Side-chain swaps in a nanobody designed against a Sphingomonas RelE/ParE toxin

Target, a type II toxin-antitoxin system RelE/ParE family toxin from Sphingomonas (possibly a single domain): MAQLEDIYDYTFRRWGVKQADTYSDSLLDAIERIAARQVPWRAVAADIGVDGYFCRSGAHFIYWRVSDGTVRVVAILHQQMHQLDRVRQAFADEP

Starting binder, a 122-residue nanobody: EVQLQASGGGLVQAGGSLRLSCAASGSVLRRNIMAWYRQSPGKERELVAKSLEGFRRYADSVKGRFTISNDAAKNTVDLQMNSLKPEDTAVYYCNAILLTVPRGGGPPEQVWGQGTQVTVSS

This is the structural model for those sequences.
């Protein structure tokens, strides 16, 4: 999960290890809540042409699809970077 | 269904190393949150390390000394423990939080392995 590593590194360089740990743990907690259906599952817009969902966690949007009944996170994009092209590319790159 | 088997514990002198392994059935390692916990006598179980698809998180008390990793060939999640201290003495448990979407809601399924004893002598 390269996006999680990038988010950790950025947060660490900007605010230090405590904030990087706390924020990264919050993203993992959000993924757990997504799988438990404890957050709203918002469908990615149909005009993007992907079968996926998203929600907000902090300053990021988490995008996922369901494969064989299992949540697969395809991207974690900063709120300033969640554009149609980036979302489309993330779902295309996910194997 | 999903089963986890922890192994690799033992007695080691302070400063030594051990490698714990958690064997999993199926493809559970690839898509789920894998973790190691430990429990010392008289204390609550505490997180040691957690991973999701290569992203890793560690308790402060083990940073720089322990490394969690996946071994795809053996289908295991391993915990390499270096520079062991008597305070690391505990029963170590592996855990998976399954990202399978439960029908009808509810918390994610958790699977626990049997514990493996690690004893660090001074």
């Amino acid at each position: 999960m390269a996006q999680l590593e990038d988010i950790y590194d950025y947060t660490f360089r900007r605010w230090g290890v405590k904030q990087a740990d706390t924020y990264s743990d919050s993203l993992l907690d959000a993924i757990e809540r997504i799988a438990a259906r404890q957050v709203p599952w918002r469908a990615v817009a149909a005009d993007i042409g992907v079968d996926g969902y998203f929600c907000r966690s902090g300053a990021h949007f988490i995008y996922w699809r369901v494969s064989d009944g299992t949540v697969r996170v395809v991207a974690i994009l900063h709120q300033q970077m969640h554009q149609l092209d980036r979302v489309r590319q993330a779902f295309a790159d996910e194997p | 269904e999903v089963q986890l088997q922890a192994s690799g514990g033992g007695l080691v002198q302070a400063g030594g190393s051990l490698r714990l392994s958690c064997a999993a059935s199926g493809s559970v390692l690839r898509r789920n949150i894998m973790a190691w916990y430990r429990q010392s006598p008289g204390k609550e179980r505490e997180l040691v390390a957690k991973s999701l698809e290569g992203f890793r998180r560690y308790a402060d008390s083990v940073k720089g000394r322990f490394t969690i990793s996946n071994d795809a060939a053996k289908n295991t999640v391993d915990l390499q423990m270096n520079s062991l201290k008597p305070e690391d003495t505990a029963v170590y448990y592996c855990n998976a939080i399954l990202l399978t979407v439960p029908r009808g809601g509810g918390p994610p399924e958790q699977v626990w392995g049997q514990g493996t004893q690690v004893t660090v002598s001074s």

The site spanned helical target residues from L4 to Y8 and D21 to A36, and the strand around V71. From the binder's CDR2, F55 and L52 covered largely nonpolar surface, while K50 and R57 paired with target E32 and D25. CDR3 ran along the target strand, and CDR1 lay near target E32 and R72. Residues are numbered sequentially along each chain, not by an antibody scheme.

All structures and binding effects were computed, and none was measured. Each design was made from, and compared with, the best one so far, termed the incumbent.

In the starting binder, L52G was predicted to reduce binding. The CDR2 leucine had rested against target L28 and I31, and the glycine variant could not be placed reliably. Removing the side chain probably left this hydrophobic patch uncovered, and may also have loosened the loop.

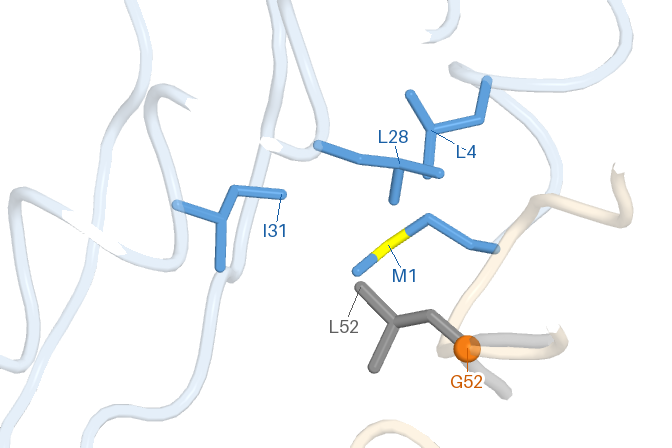
L52G laid onto the earlier pose near target M1, L4, L28 and I31, with the old side chain gray, the new one orange and target residues blue. In every panel, a dashed line is a polar contact in that particular model; the text goes by what most predictions agree on, which may be fewer bonds.

The predicted binding call for E53W was no change. The CDR2 glutamate had only grazed target M1, whereas tryptophan reached target L4, I31 and V73. Binder R57 gained a salt bridge to target D29, but binder F55 lost target L4 and binder K63 lost its bridge to target D21. Gains and losses may have cancelled, and the swap was not kept.

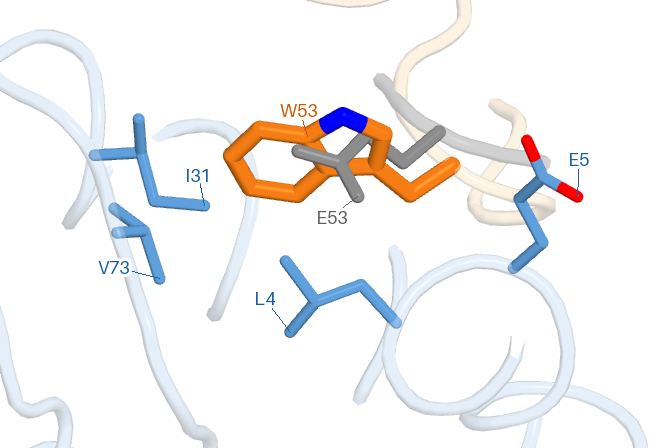
E53W with target L4, E5, I31 and V73, the old binder laid onto the new pose.

For the L99N variant, predicted affinity fell relative to the incumbent. This CDR3 leucine had lain against target I31 and A35 while its backbone hydrogen-bonded to that of target V71. No dependable pose emerged with asparagine. Since it could in principle make the same backbone bond, the likelier problem was a polar amide on a nonpolar surface.

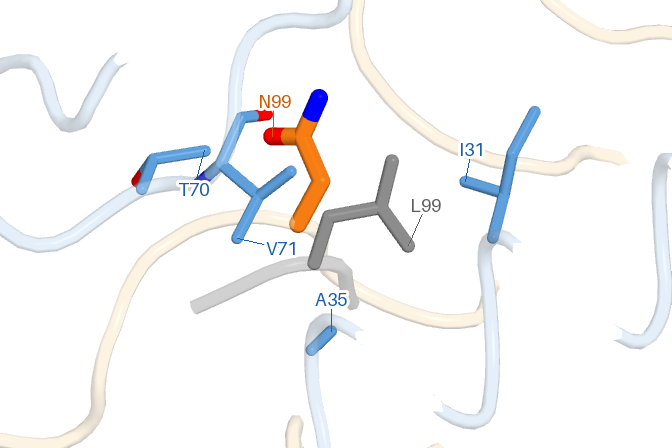
L99N laid onto the earlier pose beside target I31, A35, T70 and V71.

In the F55R variant, the binder's modelled hold on the target was weaker. The CDR2 phenylalanine had nestled among target L4, E5, Y8, S24 and L28, and with arginine the binding mode became uncertain. Despite the nearby acid, this pocket appeared to suit an aromatic ring better than a flexible, charged chain.

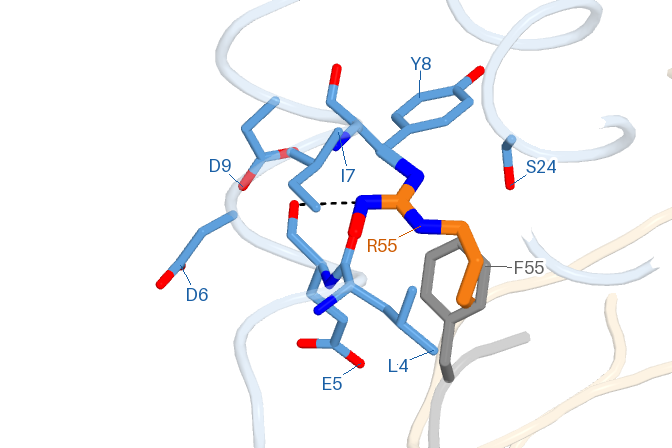
F55R among target residues including L4, E5, Y8 and S24.

If tested, R57L was expected to come out far ahead of the incumbent. Arginine at this CDR2 position had formed a salt bridge with target D25. Leucine instead fitted against target Y8, D21 and D25, and binder K50 switched from target E32 to D25. The gain plausibly came from new nonpolar contact with the tyrosine, while D25 still had a charged partner. This design became the incumbent.

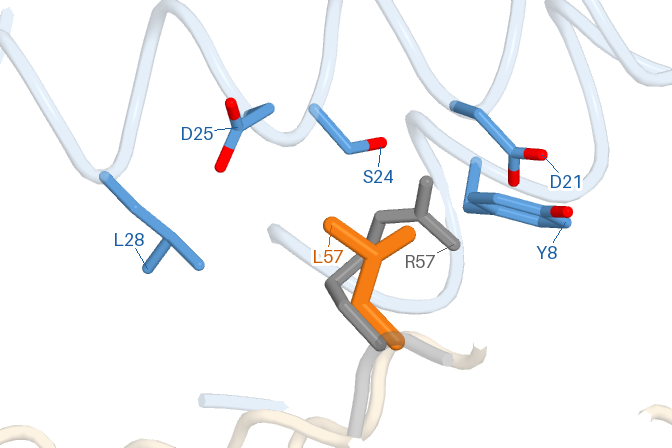
R57L with target Y8, D21, S24, D25 and L28.

In this binder, L52K was predicted to reduce binding sharply. Leucine had sat against target L28, which lysine only brushed. Binder K50 moved from target D25 back to E32, and binder R31 left target R72. New contacts from binder E53 to target L4 and binder F55 to target L27 evidently did not compensate. As with glycine, the result suggested that position 52 needed a hydrophobic side chain.

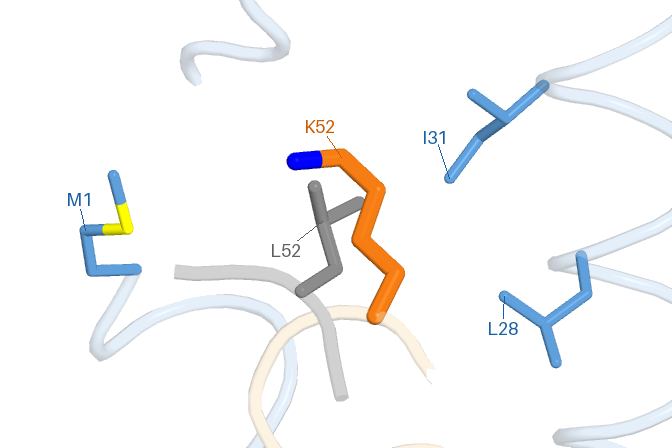
L52K near target M1, L28 and I31.

The computed call for K50R was no change. Lysine in CDR2 had bridged to target D25 and leaned on target L28. Arginine did both and also reached target D29. The extra salt bridge brought no clear benefit, perhaps because exposed charges are already well satisfied by water. The incumbent kept K50.

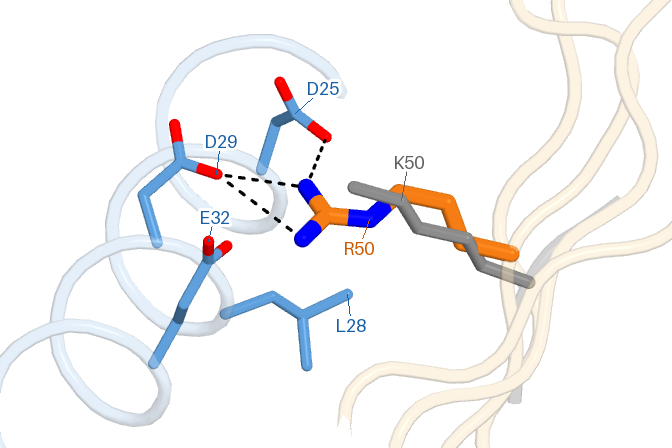
K50R with target D25, L28, D29 and E32.

For the P102N variant, predicted affinity fell steeply. The CDR3 proline had made only slight contact with target A35 and A36. Asparagine, which unlike proline has a backbone NH, formed a main-chain hydrogen bond with target A35, but the pose shifted. Binder F55 exchanged target L4 and E5 for F12, binder K50 exchanged target D25 for E32, and binder V101 reached target V66. The displacement of CDR2 may have outweighed the new bond.

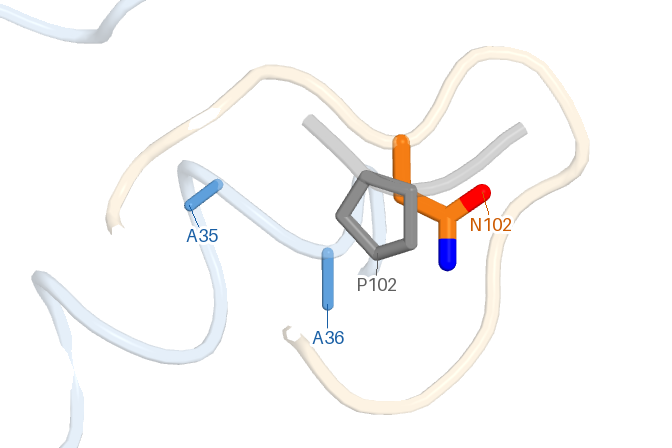
P102N beside target A35 and A36.

In the G54S variant, the modelled hold on the target was unchanged. Glycine in CDR2 had scarcely met target E5, and serine hydrogen-bonded to it. This bond apparently added little, and the swap was not adopted at this stage.

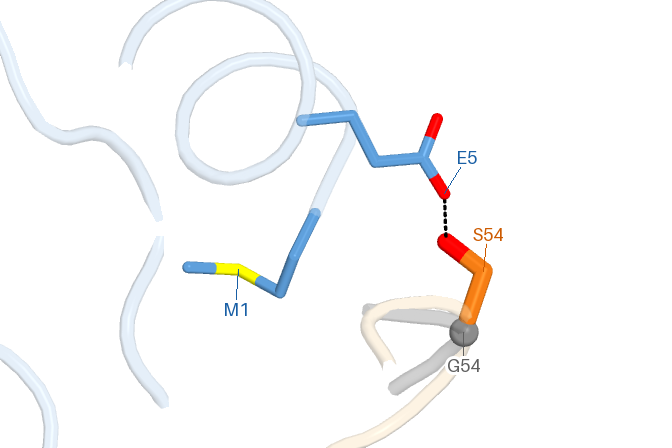
G54S near target M1 and E5.

G54S/P102N/G104Y was expected to come out ahead of the incumbent. Binder S54 again bonded to target E5, and binder N102 again bonded to the backbone of target A35, now also resting on A36. Elsewhere in CDR3, V101 reached target V66 and the G106 backbone bonded to target Q38. Position 104 had no persistent target contact as either glycine or tyrosine.

The cost of P102N therefore appeared to depend on context, as no pose shift accompanied it here. G104Y might have influenced the loop's shape, but it was never tried alone, and no single swap could be credited. All three were carried forward.

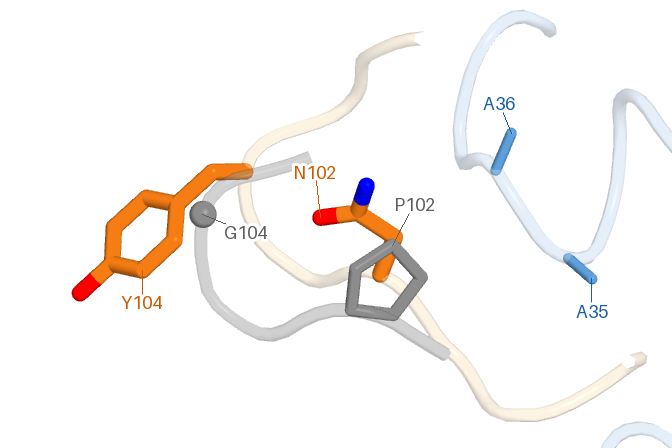
The P102N and G104Y swaps, with target A35 and A36.

In the new incumbent, T100L/G105W/P108M was predicted to reduce binding greatly. Within CDR3, T100 had skimmed target A35, G69 and T70, G105 had skimmed target A36 and R37, and P108 had rested on target A36. The variant had no reliable placement. Added bulk, or the loss of a glycine and a proline, could have distorted the loop, but the effects could not be separated.

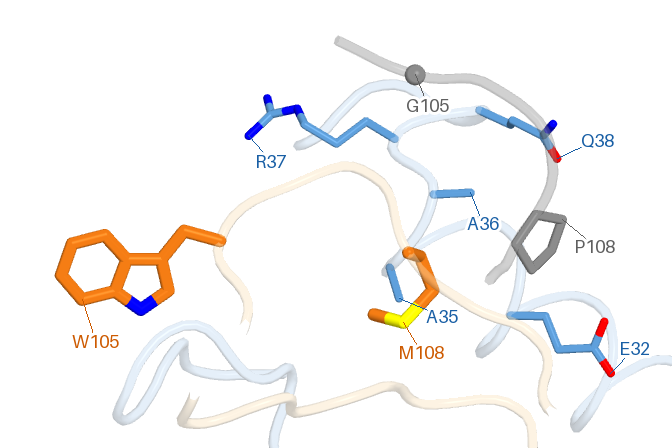
G105W and P108M laid onto the earlier pose near target E32, A35, A36, R37 and Q38.

The predicted call for G106H was a large loss. The backbone of this CDR3 glycine had hydrogen-bonded to target Q38. Histidine lacked that bond and only grazed target A36 and Q38, although binder K63 gained a hydrogen bond to target Y8. Glycine may have allowed a backbone conformation that histidine could not readily adopt.

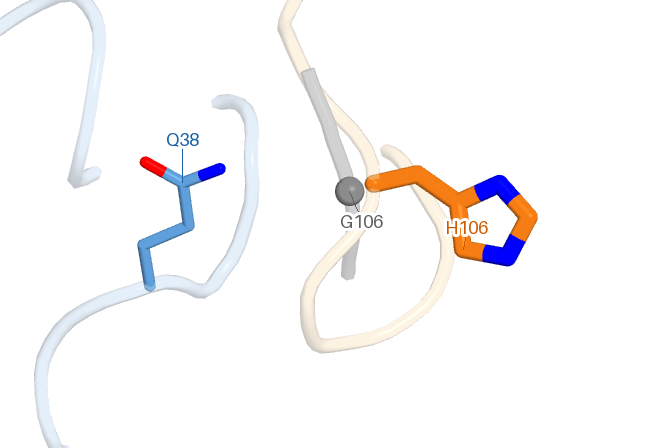
G106H beside target Q38.

For the I33R/S54Y/P107Q variant, computed affinity fell far below the incumbent's. Binder I33 in CDR1 had lain against target E32, S54 had bonded to target E5, and P107 in CDR3 had lightly touched target A36 and Q38. No trustworthy pose was obtained. Arginine could have paired with target E32, but would also have brought charge close to the hydrophobic L28 and I31. Any of the swaps might have been responsible.

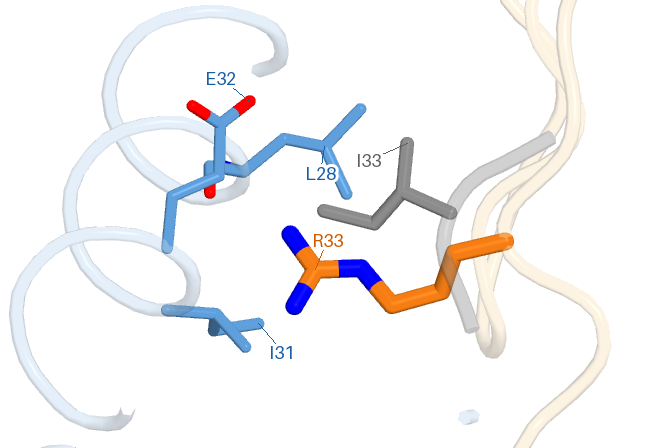
I33R laid onto the earlier pose near target L28, I31 and E32.

In the I97T variant, the predicted hold on the target was unchanged. Isoleucine and threonine at this CDR3 position both sat against target E32, suggesting that a smaller, more polar branched side chain sufficed. I97 was retained.

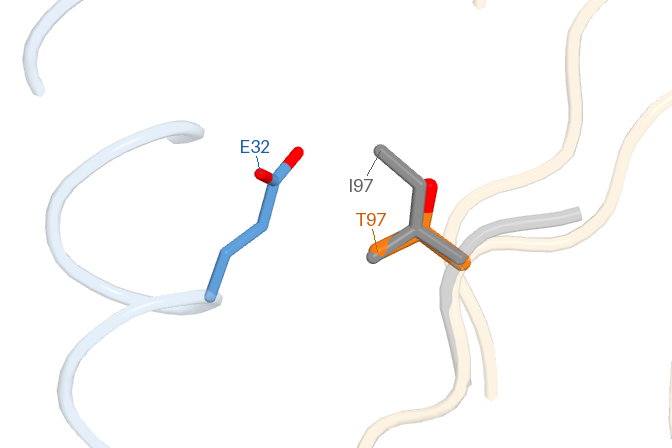
I97T beside target E32.

If tested, K50R/L52K/I97T was expected to come out far behind the incumbent. Binder K50 had by now bridged target D25 and D29 while touching L28, binder L52 had contacted target M1 and L28, and binder I97 had met target E32. The variant's position on the target was unresolved. L52K was the likeliest cause, having been damaging alone where each of the other swaps had been neutral.

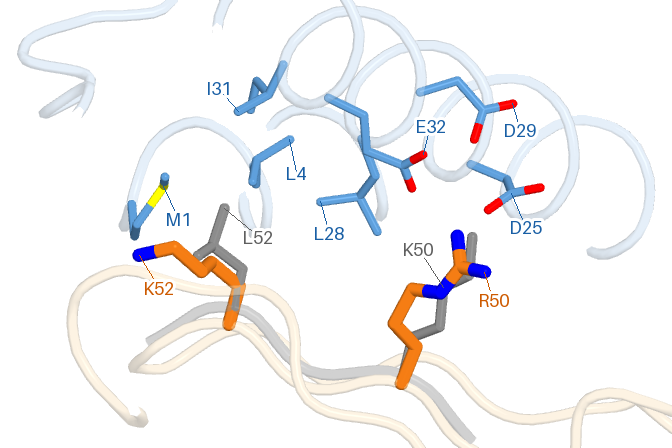
K50R and L52K laid onto the earlier pose, with target residues including D25, L28, D29, I31 and E32.

In the same incumbent, R30N/K50R/R56A was predicted to boost binding. Binder R50 kept the lysine's contacts with target D25, L28 and D29, and added a salt bridge to E32 and a hydrogen bond to the D25 backbone. Binder I33 gained target L28 and I31, and binder L57 traded target D21 for S24. Binder F55 lost target L28, and binder E53 lost target M1.

Positions 30 in CDR1 and 56 in CDR2 had no lasting target contact before or after. Because K50R alone had been neutral in an earlier background, the gain could be assigned only to the combination, which became the incumbent.

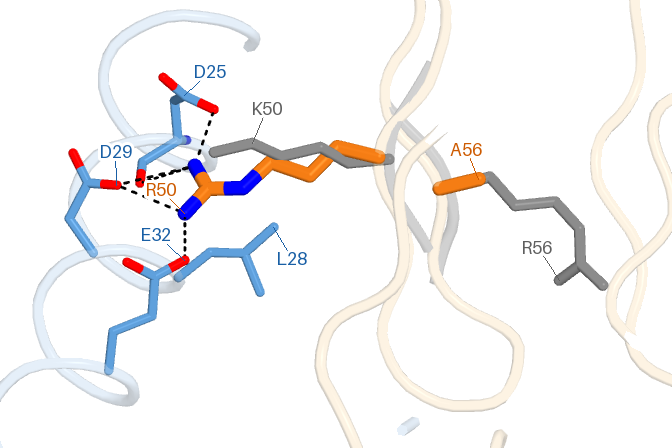
The K50R and R56A swaps, with target D25, L28, D29 and E32.

The computed call for L52K in this background was a large loss. Binder L52 had still rested on target L28, and the lysine variant could not be positioned with confidence. The intervening changes had apparently not relieved the need for a nonpolar residue here, and the swap was discarded.

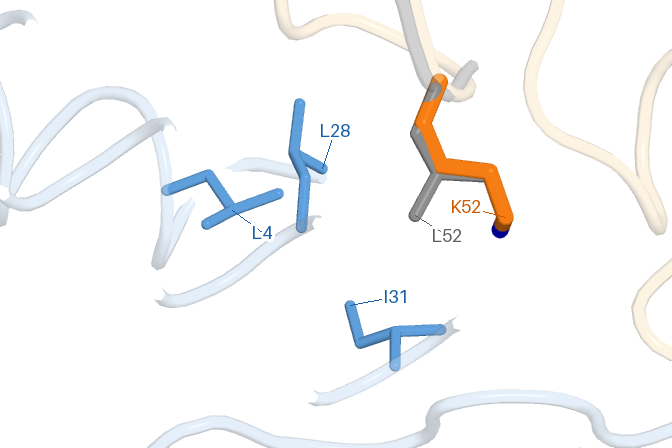
L52K laid onto the earlier pose near target L4, L28 and I31.

The best design overall was R30N/K50R/G54S/R56A/R57L/P102N/G104Y. It was predicted to bind far better than the start, and its interface was modelled with confidence.

Final binder: EVQLQASGGGLVQAGGSLRLSCAASGSVLNRNIMAWYRQSPGKERELVARSLESFALYADSVKGRFTISNDAAKNTVDLQMNSLKPEDTAVYYCNAILLTVNRYGGPPEQVWGQGTQVTVSS

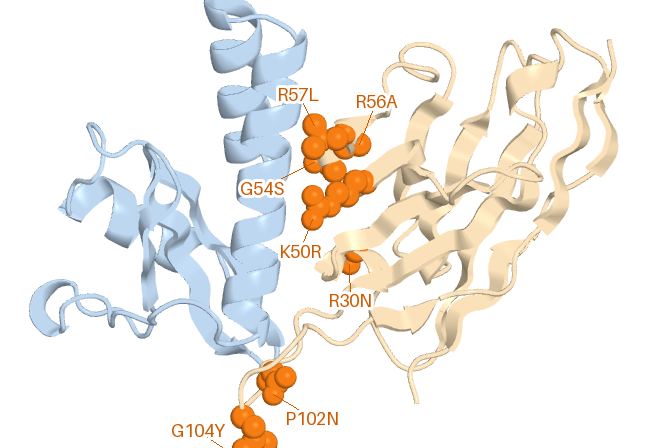
The whole final complex, with the target pale blue, the binder pale orange and the side chains that differ from the start as orange spheres.

The predictions favored a binder that covered the target's helices with nonpolar side chains: leucine at 52 against target L28, phenylalanine at 55 among target L4, E5, Y8 and S24, and leucine at 99 against target I31 and A35. Leucine at 57, beside target Y8, was the only swap to improve predicted binding by itself. A basic residue at binder position 50 complemented target D25, D29 and E32, with arginine preferred only alongside R30N and R56A. In the favored model, CDR3 made backbone bonds from L99, V101, N102 and G106 to target V71, G69, A35 and Q38, respectively.

Binder positions 53, 54 and 97 tolerated the single swaps tried, and an extra contact seldom sufficed for a predicted gain. The predictions argued against glycine or lysine at 52, arginine at 55, asparagine at 99, histidine in place of G106, and P102N without its accompanying swaps.